# Mutating an antibody Fv against a DUF1659 protein

The target is the DUF1659 domain-containing protein from Caballeronia hypogeia: MNATITSHQTAANGDPELHVFTFQVDGDGVPRSQQVTVRTARVLARELDNRTALDALMRAIASAQPSDYDALVGTRYEDT

The starting Fv, numbered sequentially along each chain: VH: EVQLQESGPSLVKPSQTLSLTCSVTGVSVDLFPWNWIRKFPGNKFEYMGYIGYGDDIFYNPSLKSRISFTRDTSKNQFYLKLNSVTTEDTATYYCAINLADIWGAGTTVTVSS VL: DVVMTQSPVSLPVSLGDQASISCRSSQSLLGSNGDTRLHWFLQKPGQSPKLLIYKLSNRDSGVPDRFSGSGSGTDFTFKISRVEAEDLGVYFCFQSAQDLRTFGGGTKLEIK

The predicted pose of the binder on its target:
């Protein structure tokens, strides 16, 4: 399984936690597109023993500074 | 945002099968581990198990042969089935994502004649 | 199975007191990556459990710094430096070092 960040949307109120990332999951059937807020990514990034592409994606979002969010677009994560 | 909501019967007769649904919004049910946990009268929690990514399923050995988990990606739901219930299965049942990072509100099930 | 022994069962306090809750595991909760798979939850009446401390000593987002967790190996302590009315409820320790996750029996924090 792999996951790719496809877009980043800023929050209208300027709250960094409400910024939205869209990502595509592929390599295990029909490609799927999904959205997550930075807040949700921070919560899900606490799953520390999971080595999936989704774990890596959530950690990347959770650890990034707001000024770097656009730079995450296009980044691909794979299972290890 | 991720939200979970349990649903199902509040009363089940002994020897019947308890079936519960967890409805998920905010993320796809096939992309994360999903847990069932119950709390008995007297503040005693019991972990029932998880349904993870792909074929990664864990059942509490004390519930083995009576319990099964499934999911439906088109409805974004995952399910608990517990066979042959007794009054000792009376509890509040919770669903949760990952290592119980976010919990549903819980649904109380009474097993009684 | 990892047995989690939590004490006391009931902890009566006055507001402003320090509270201390003990949890002991029958096996080490130390993971191969060096983190300790011991967590603390609060459940208030009529509410879902709420994570407070994860992996021994990390406070969850929005949890006041008067809450702390510590310990090693098999002996763990949860502390509230100054109890407030909003802190009342039942506290549980929880281990995730095994697939069969297990909980302590709970400690009811109440006004004496």
């Amino acid at each position: 399984m792999n996951a790719t960040i496809t877009s980043h949307q800023t929050a209208a109120n300027g709250d960094p936690e409400l910024h939205v990332f869209t990502f595509q999951v592929d390599g295990d059937g029909v490609p799927r597109s999904q959205q997550v807020t930075v807040r949700t990514a921070r919560v899900l990034a606490r799953e520390l023993d999971n080595r999936t592409a989704l774990d890596a994606l959530m950690r990347a979002i959770a650890s990034a500074q707001p000024s770097d969010y656009d730079a995450l677009v296009g980044t691909r994560y794979e299972d290890t | 945002e991720v939200q979970l909501q349990e649903s199902g019967p509040s009363l089940v007769k002994p020897s019947q099968t308890l079936s519960l649904t967890c409805s998920v919004t905010g993320v796809s049910v096939d992309l994360f581990p999903w847990n069932w946990i119950r709390k008995f009268p007297g503040n005693k929690f019991e972990y029932m198990g998880y349904i993870g990514y792909g074929d990664d399923i864990f059942y509490n050995p004390s519930l083995k042969s009576r319990i099964s988990f499934t999911r439906d990606t088109s409805k974004n739901q995952f399910y608990l089935k517990l066979n042959s219930v007794t009054t000792e299965d009376t509890a509040t049942y919770y669903c949760a994502i990952n290592l119980a990072d976010i919990w549903g509100a819980g649904t109380t099930v009474t097993v009684s004649s | 199975d990892v047995v989690m022994t939590q004490s006391p069962v009931s902890l009566p306090v006055s507001l402003g007191d320090q509270a201390s809750i003990s949890c002991r595991s029958s096996q080490s909760l130390l993971g191969s990556n060096g983190d300790t798979r011991l967590h603390w939850f609060l459940q208030k009446p009529g509410q879902s459990p709420k994570l407070l401390i994860y992996k021994l000593s990390n406070r969850d987002s929005g949890v006041p710094d008067r809450f702390s967790g510590s310990g090693s190996g098999t002996d763990f302590t949860f502390k509230i430096s100054r109890v407030e009315a909003e802190d009342l409820g039942v506290y549980f320790c929880f281990q995730s070092a095994q697939d069969l996750r297990t909980f302590g029996g709970g400690t009811k924090l109440e006004i004496k």

All structures and binding effects here are computed predictions, and none has been measured.

## 1. Heavy-chain Y53→T + I97→L

This pair leaves predicted affinity essentially unchanged, so the starting design remains the incumbent. In CDR-H2, Y53 lies against target M1 and hydrogen-bonds to target D28, contacts the shorter threonine loses. In CDR-H3, leucine meets target L44 just as isoleucine does. New contacts from heavy-chain L31 to target F23 and light-chain N33 to target D49 may offset the missing ring.

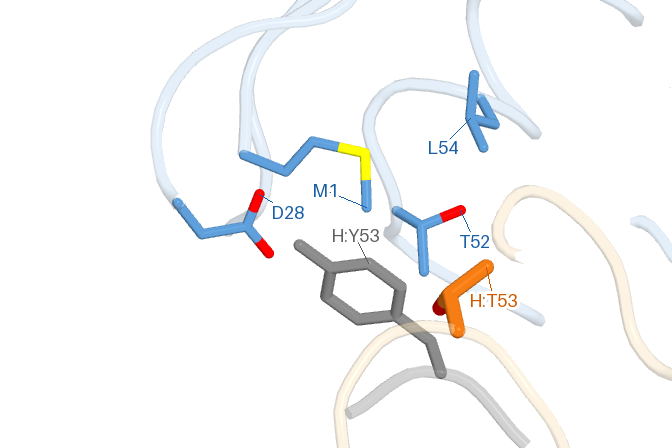
Heavy-chain Y53→T near target M1, D28, T52 and L54, with the old side chain gray, the new one orange and target residues blue. Throughout, dashed lines are the polar contacts of just the one model drawn; the discussion ignores those that don't recur across predictions.

## 2. Light-chain K55→Y

Light-chain K55→Y makes no real difference to predicted affinity and is not kept. The CDR-L2 lysine rests against target L48, while the tyrosine only grazes neighboring E47. An aromatic ring could cover a leucine well, but it does not settle there in this candidate.

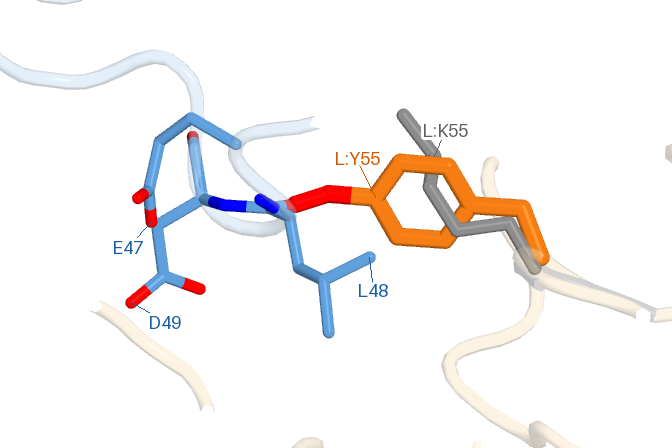
Light-chain K55→Y beside target E47, L48 and D49, with the old binder superposed on the new pose.

## 3. Heavy-chain L31→W + P33→S + light-chain R37→K

Together these give a predicted gain, and the candidate becomes the incumbent. In CDR-H1, L31 touches target V25 and L54. Tryptophan keeps both and extends to F23, R32 and Q34 on the target's strands. Nearby, heavy-chain S28 exchanges a backbone hydrogen bond to target Q34 for a hydrogen bond to R32.

Heavy-chain P33→S gives up a faint contact with target N50, and R37→K in CDR-L1 loses a salt bridge to target D49. The indole's broader coverage is a plausible source of the gain, though no mutation is tested alone.

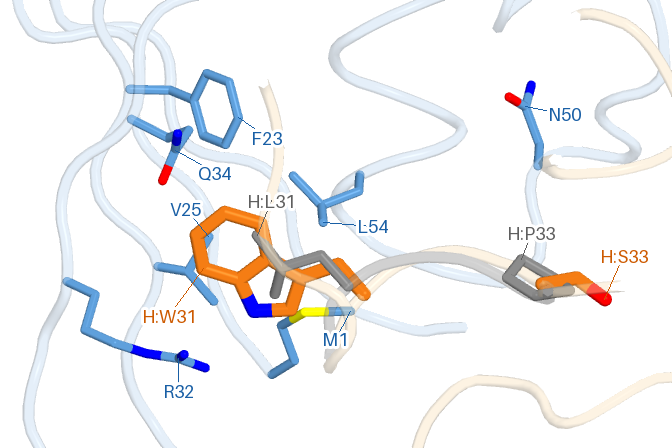
Heavy-chain L31→W + P33→S with target F23, V25, R32, Q34, N50 and L54.

## 4. Light-chain Y54→F

Predicted affinity holds steady with light-chain Y54→F, and the incumbent stands. Either ring at this framework position lies against target R46. Aromatic faces pair well with arginine, and the tyrosine hydroxyl appears to add little.

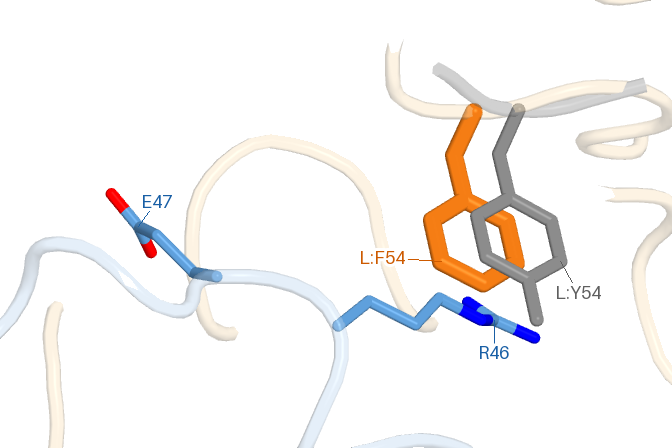
Light-chain Y54→F next to target R46 and E47.

## 5. Heavy-chain S28→R + W31→F + light-chain S96→N

The predicted result is a draw, so these mutations are dropped. Phenylalanine at heavy-chain 31 reaches the same target residues as tryptophan, suggesting that either aromatic can serve. Heavy-chain R28 replaces serine's hydrogen bond to target R32 with packing on R32 and Q34 and a backbone hydrogen bond to Q34, but brings like charges together. In CDR-L3, N96 adds a hydrogen bond to target E47 where serine has no lasting contact. These effects may cancel.

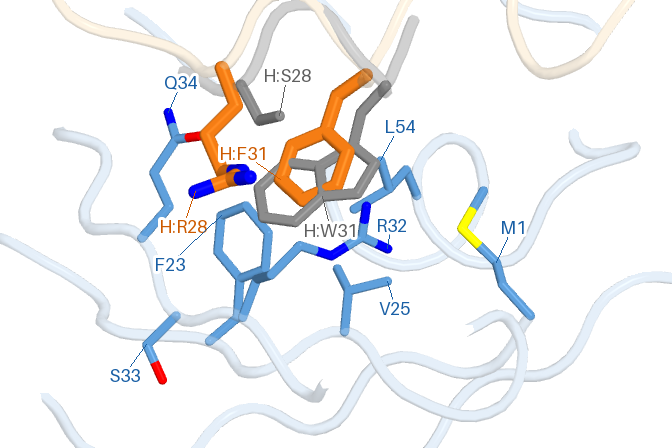
Heavy-chain S28→R + W31→F with target F23, V25, R32, Q34 and L54.

## 6. Heavy-chain D101→Y + light-chain Y54→H

Predicted affinity decreases with this pair, and neither is retained. In CDR-H3, tyrosine keeps the aspartate's contact with target V43, adds packing on R46 and hydrogen-bonds to its backbone. Light-chain H54 still meets target R46, and heavy-chain L99 picks up target L48. Those contacts do not explain a loss. Removing a negative charge near the arginine, or shrinking the ring against it, could be responsible.

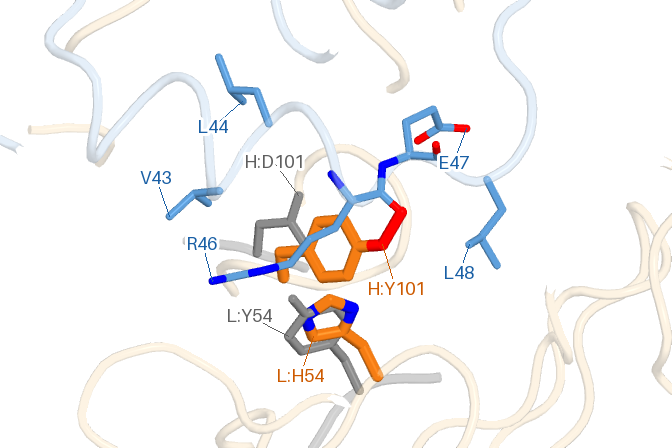
Heavy-chain D101→Y + light-chain Y54→H around target V43, R46 and E47.

## 7. Heavy-chain F32→T + light-chain Y54→H

Here the prediction is a large loss, and the incumbent stays. The complex cannot be modelled reliably, so there are no new contacts to interpret. In the incumbent, CDR-H1 F32 sits against L44, L54 and M58, a hydrophobic patch on the target's helices that small, polar threonine would cover poorly. Candidate 6 keeps its pose with the same histidine, which casts suspicion on F32→T without isolating it.

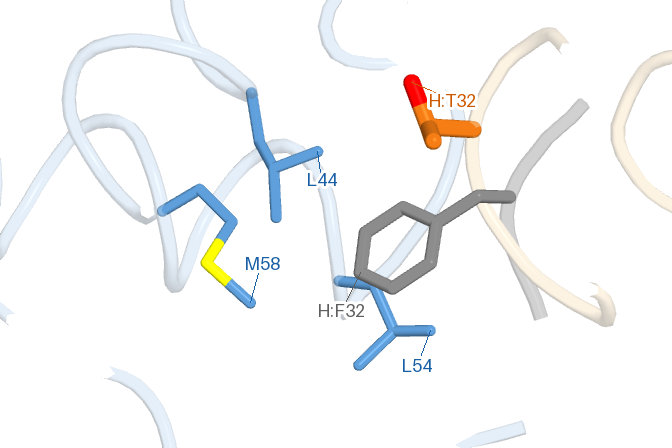
Heavy-chain F32→T with target L44, L54 and M58.

## 8. Heavy-chain G26→R + D101→T + light-chain Y54→R

Predicted affinity decreases sharply for this combination, which is discarded. No dependable binding geometry emerges. In the incumbent, CDR-H1 G26 makes a backbone hydrogen bond to target Q34, heavy-chain D101 touches target V43, and light-chain Y54 lies on target R46. Replacing glycine may strain the loop, while the other mutations make the surroundings of target R46 more positive. Their shares cannot be separated.

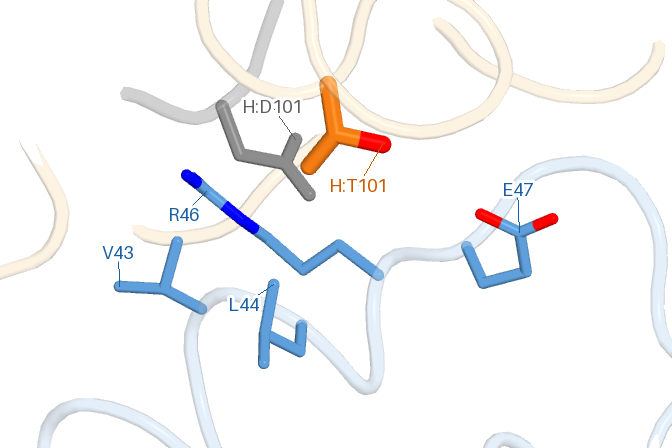
Heavy-chain D101→T near target V43, L44, R46 and E47.

## 9. Light-chain K55→Y

On the current incumbent, light-chain K55→Y produces a predicted gain and is carried forward. Lysine here contacts target E47 and hydrogen-bonds to the backbone of R46. Tyrosine bonds to the backbone of both R46 and L48 and rests against L48, using its hydroxyl and ring alike. Heavy-chain Y53 also gains contact with target T52.

The same mutation is neutral in candidate 2, so its value seems to depend on the background established by candidate 3.

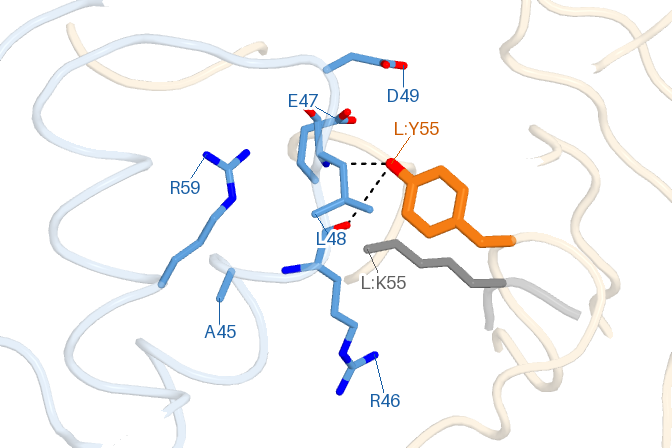
Light-chain K55→Y alongside target R46, E47, L48 and D49.

## 10. Light-chain D60→S

A predicted loss follows light-chain D60→S, so aspartate stays. This CDR-L2 residue forms a salt bridge with target R46, whereas the shorter, neutral serine makes no stable contact. The hydrogen bond from heavy-chain N98 to target N50 also disappears. The single mutation supports keeping an acidic partner for target R46.

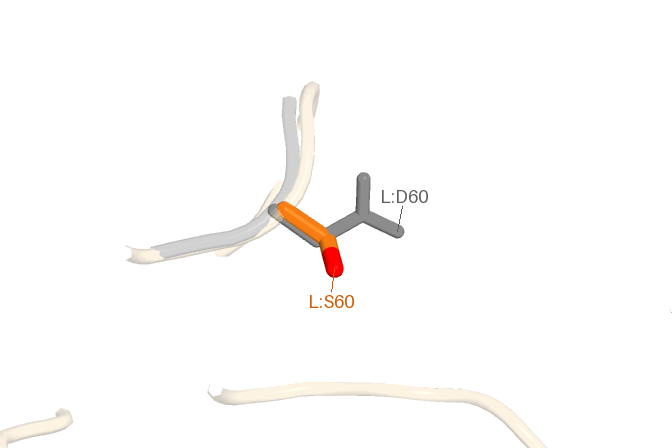
Light-chain D60→S, with the old binder superposed on the new pose and no target residue near enough to draw.

## 11. Heavy-chain S28→E

Heavy-chain S28→E brings a large predicted loss and is rejected. Glutamate forms a salt bridge with target R32, but serine's hydrogen bond to R32 and backbone bond to Q34 are gone. Heavy-chain D30 ends up near the like-charged target D28, and heavy-chain N98 loses its bond to target N50. Since heavy-chain D30 already pairs with target R32 in the starting design, another acid may disturb the loop more than it helps.

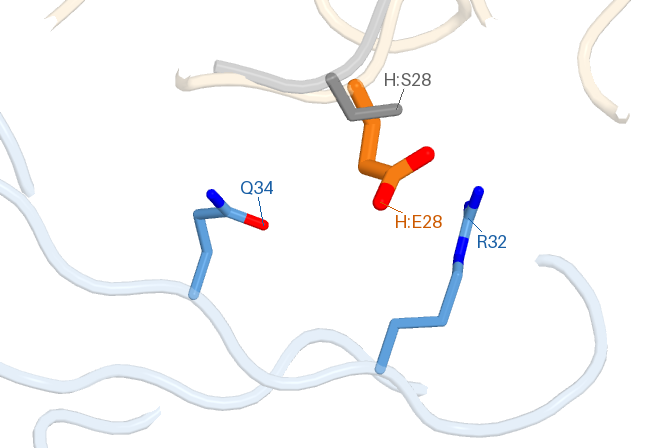
Heavy-chain S28→E beside target R32 and Q34.

## 12. Heavy-chain I97→V + light-chain D35→E + Y54→R

This candidate shows a predicted loss, leaving the incumbent in place. The smaller heavy-chain V97 hardly reaches target L44, although E35 in CDR-L1 meets target L48 more fully than aspartate does. Light-chain R54 still lies against target R46, now pairing positive with positive. That target residue loses its salt bridge with heavy-chain D101 and its backbone bond to light-chain Y55. Repulsion and thinner packing may outweigh a new hydrogen bond from light-chain N33 to target D49.

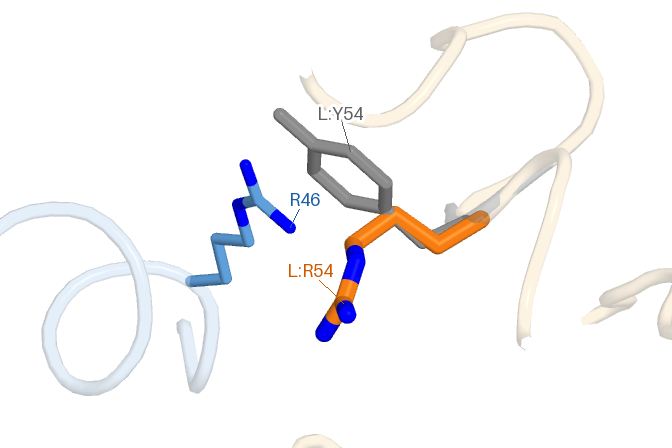
Light-chain Y54→R against target R46.

## 13. Heavy-chain W31→L + light-chain L30→V + Y55→K

With these mutations predicted affinity decreases, and none is adopted. Heavy-chain L31 gives up target F23 and R32. Light-chain K55 merely brushes target R46, E47 and L48, losing tyrosine's hydrogen bonds, while light-chain position 30 has no persistent contact either way. The binder shifts, and heavy-chain D101 loses its salt bridge to target R46. The result fits a benefit from the aromatics, without showing which matters more.

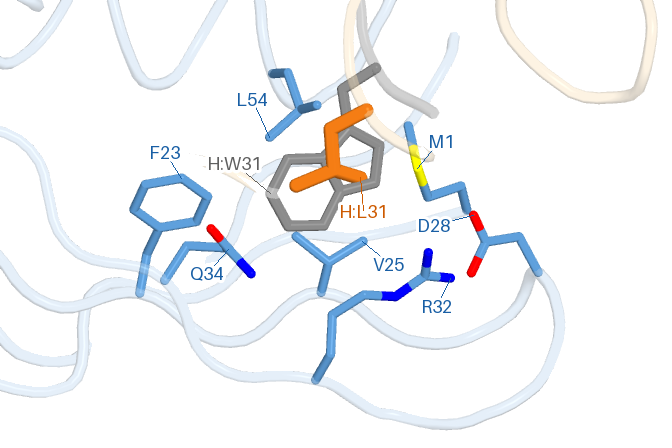
Heavy-chain W31→L with target F23, V25, R32, Q34 and L54.

## 14. Heavy-chain A100→L

Predicted affinity increases with heavy-chain A100→L, making this the incumbent. Neither side chain at this CDR-H3 position holds a contact with the target, and the only addition is a hydrogen bond from light-chain S61 to target E17. Leucine might support the loop from within the antibody, but the contacts leave the cause unclear.

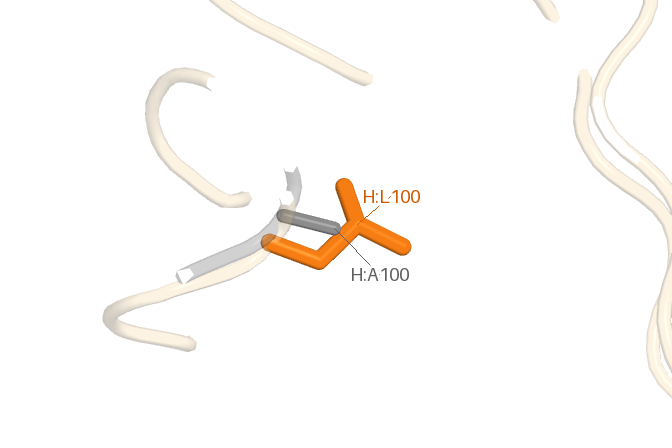
Heavy-chain A100→L, with no target residue within drawing range.

## 15. Heavy-chain D101→A

The outcome of heavy-chain D101→A is a predicted loss, so D101 remains. Alanine cannot form the salt bridge to target R46 and scarcely reaches V43. New contacts from heavy-chain N98 to the target L44 backbone and light-chain L51 to target R46 apparently fail to compensate, and contacts with target N50 and L48 are also lost. Alongside candidates 6 and 8, this argues for keeping the acid.

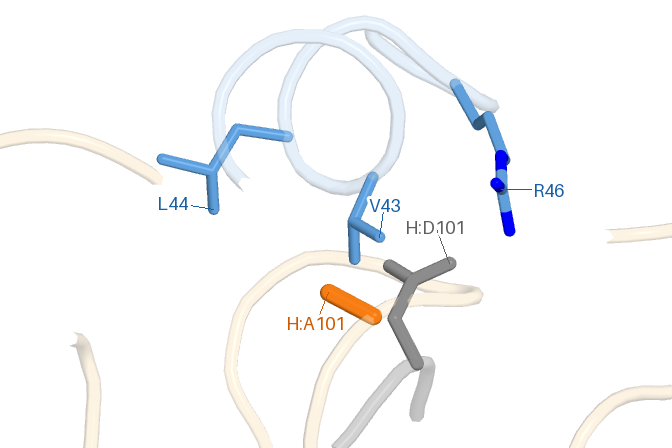
Heavy-chain D101→A near target V43, L44 and R46.

## 16. Heavy-chain Y53→W

Predicted affinity decreases steeply with heavy-chain Y53→W, and the incumbent is unchanged. Tryptophan keeps target M1 but loses T52. Contacts farther away go too: heavy-chain E1 with target T37, heavy-chain N98 with target N50, and light-chain D35 with target L48. Threonine is tolerated here in candidate 1, albeit with another mutation and an earlier background, so excess bulk is a likelier problem than the absence of tyrosine.

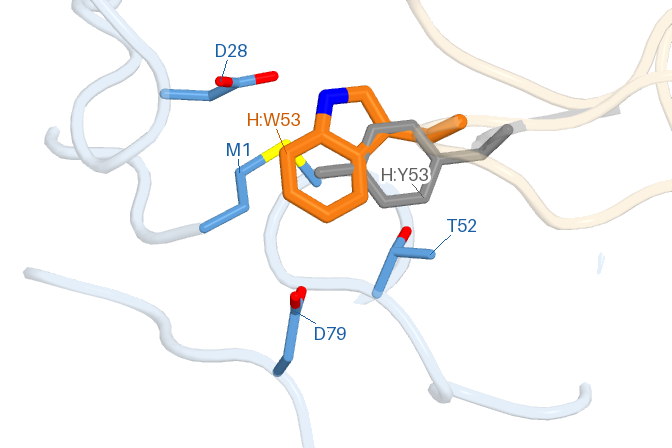
Heavy-chain Y53→W among target M1, D28, T52 and D79.

## 17. Heavy-chain I102→W

Heavy-chain I102→W yields a predicted gain and joins the incumbent. Isoleucine at this end of CDR-H3 touches target V43, while tryptophan spans both V43 and T40, a helical turn apart. Heavy-chain E1 lets go of target T37 and now bonds to T40 through backbone. Wider coverage of the helix probably more than pays for that rearrangement.

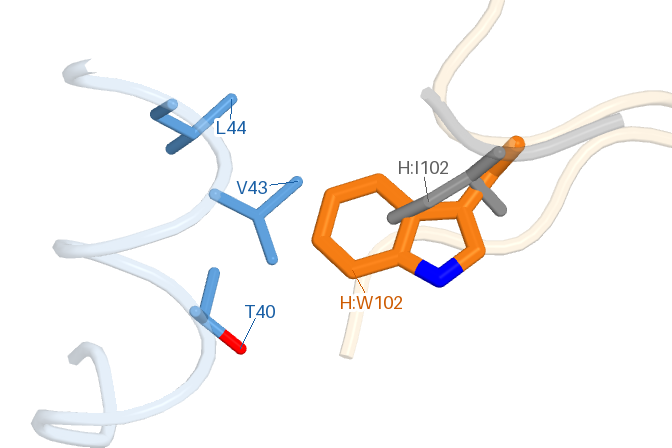
Heavy-chain I102→W with target T40, V43 and L44.

## 18. Heavy-chain S33→R + light-chain S96→G

For this pair, predicted affinity increases, and both mutations are kept. Heavy-chain S33 only skims target N50, whereas arginine hydrogen-bonds to it and forms a salt bridge with target E47. A long, basic side chain suits this acidic, polar loop. Light-chain position 96 remains marginal to target D49, and light-chain Y55 adds packing on target R46. Arginine is the more likely contributor, though glycine's effect is not separated.

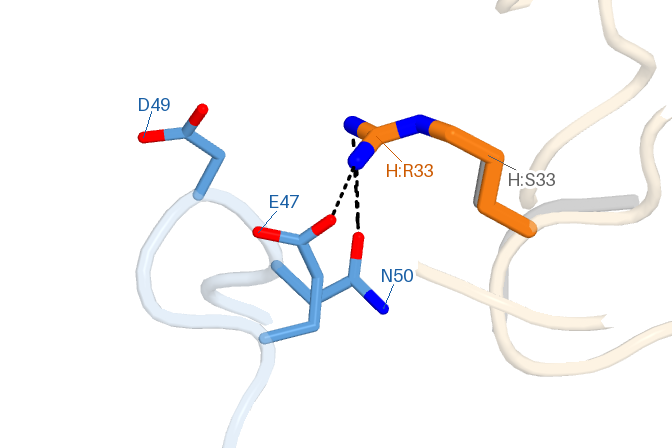
Heavy-chain S33→R facing target E47, D49 and N50.

## What the predictions favor for this target

Candidate 18 is the best design overall, with a large predicted gain over the start and a confidently modelled interface. It carries heavy-chain L31→W + P33→R + A100→L + I102→W and light-chain R37→K + K55→Y + S96→G.

Its sequence: VH: EVQLQESGPSLVKPSQTLSLTCSVTGVSVDWFRWNWIRKFPGNKFEYMGYIGYGDDIFYNPSLKSRISFTRDTSKNQFYLKLNSVTTEDTATYYCAINLLDWWGAGTTVTVSS VL: DVVMTQSPVSLPVSLGDQASISCRSSQSLLGSNGDTKLHWFLQKPGQSPKLLIYYLSNRDSGVPDRFSGSGSGTDFTFKISRVEAEDLGVYFCFQGAQDLRTFGGGTKLEIK

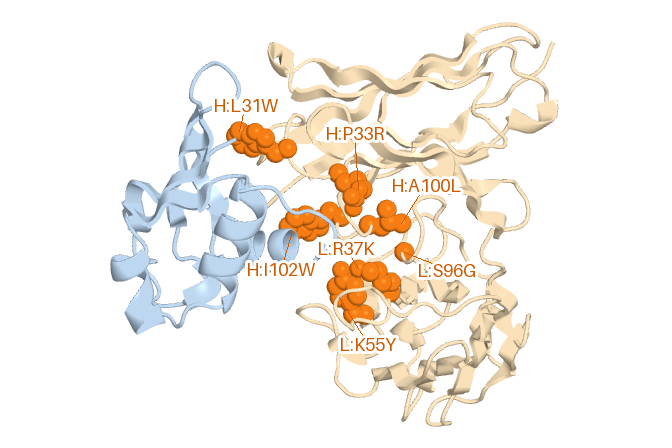
The final complex, with the target pale blue, the binder pale orange and side chains that differ from the start as orange spheres.

The predictions favor aromatic coverage of the target's nonpolar surfaces: tryptophan or perhaps phenylalanine at heavy-chain 31 over F23, V25 and L54, heavy-chain F32 over L44, L54 and M58, and heavy-chain W102 over T40 and V43. Light-chain Y55 suits the side chain and backbone of target L48 in the right background. Heavy-chain L100 is favored for reasons that remain unclear.

Target R46 is best served by acids at heavy-chain 101 and light-chain 60, plus tyrosine or phenylalanine at light-chain 54. The target's acidic loop takes basic partners, with heavy-chain R33 at E47 and light-chain K37 at D49 in the final model.

The predictions argue against removing either acid near target R46, adding glutamate at heavy-chain 28, or enlarging heavy-chain 53 to tryptophan. Shrinking heavy-chain F32, replacing heavy-chain G26, and placing arginine or histidine at light-chain 54 also look risky, although that evidence comes only from combined mutations.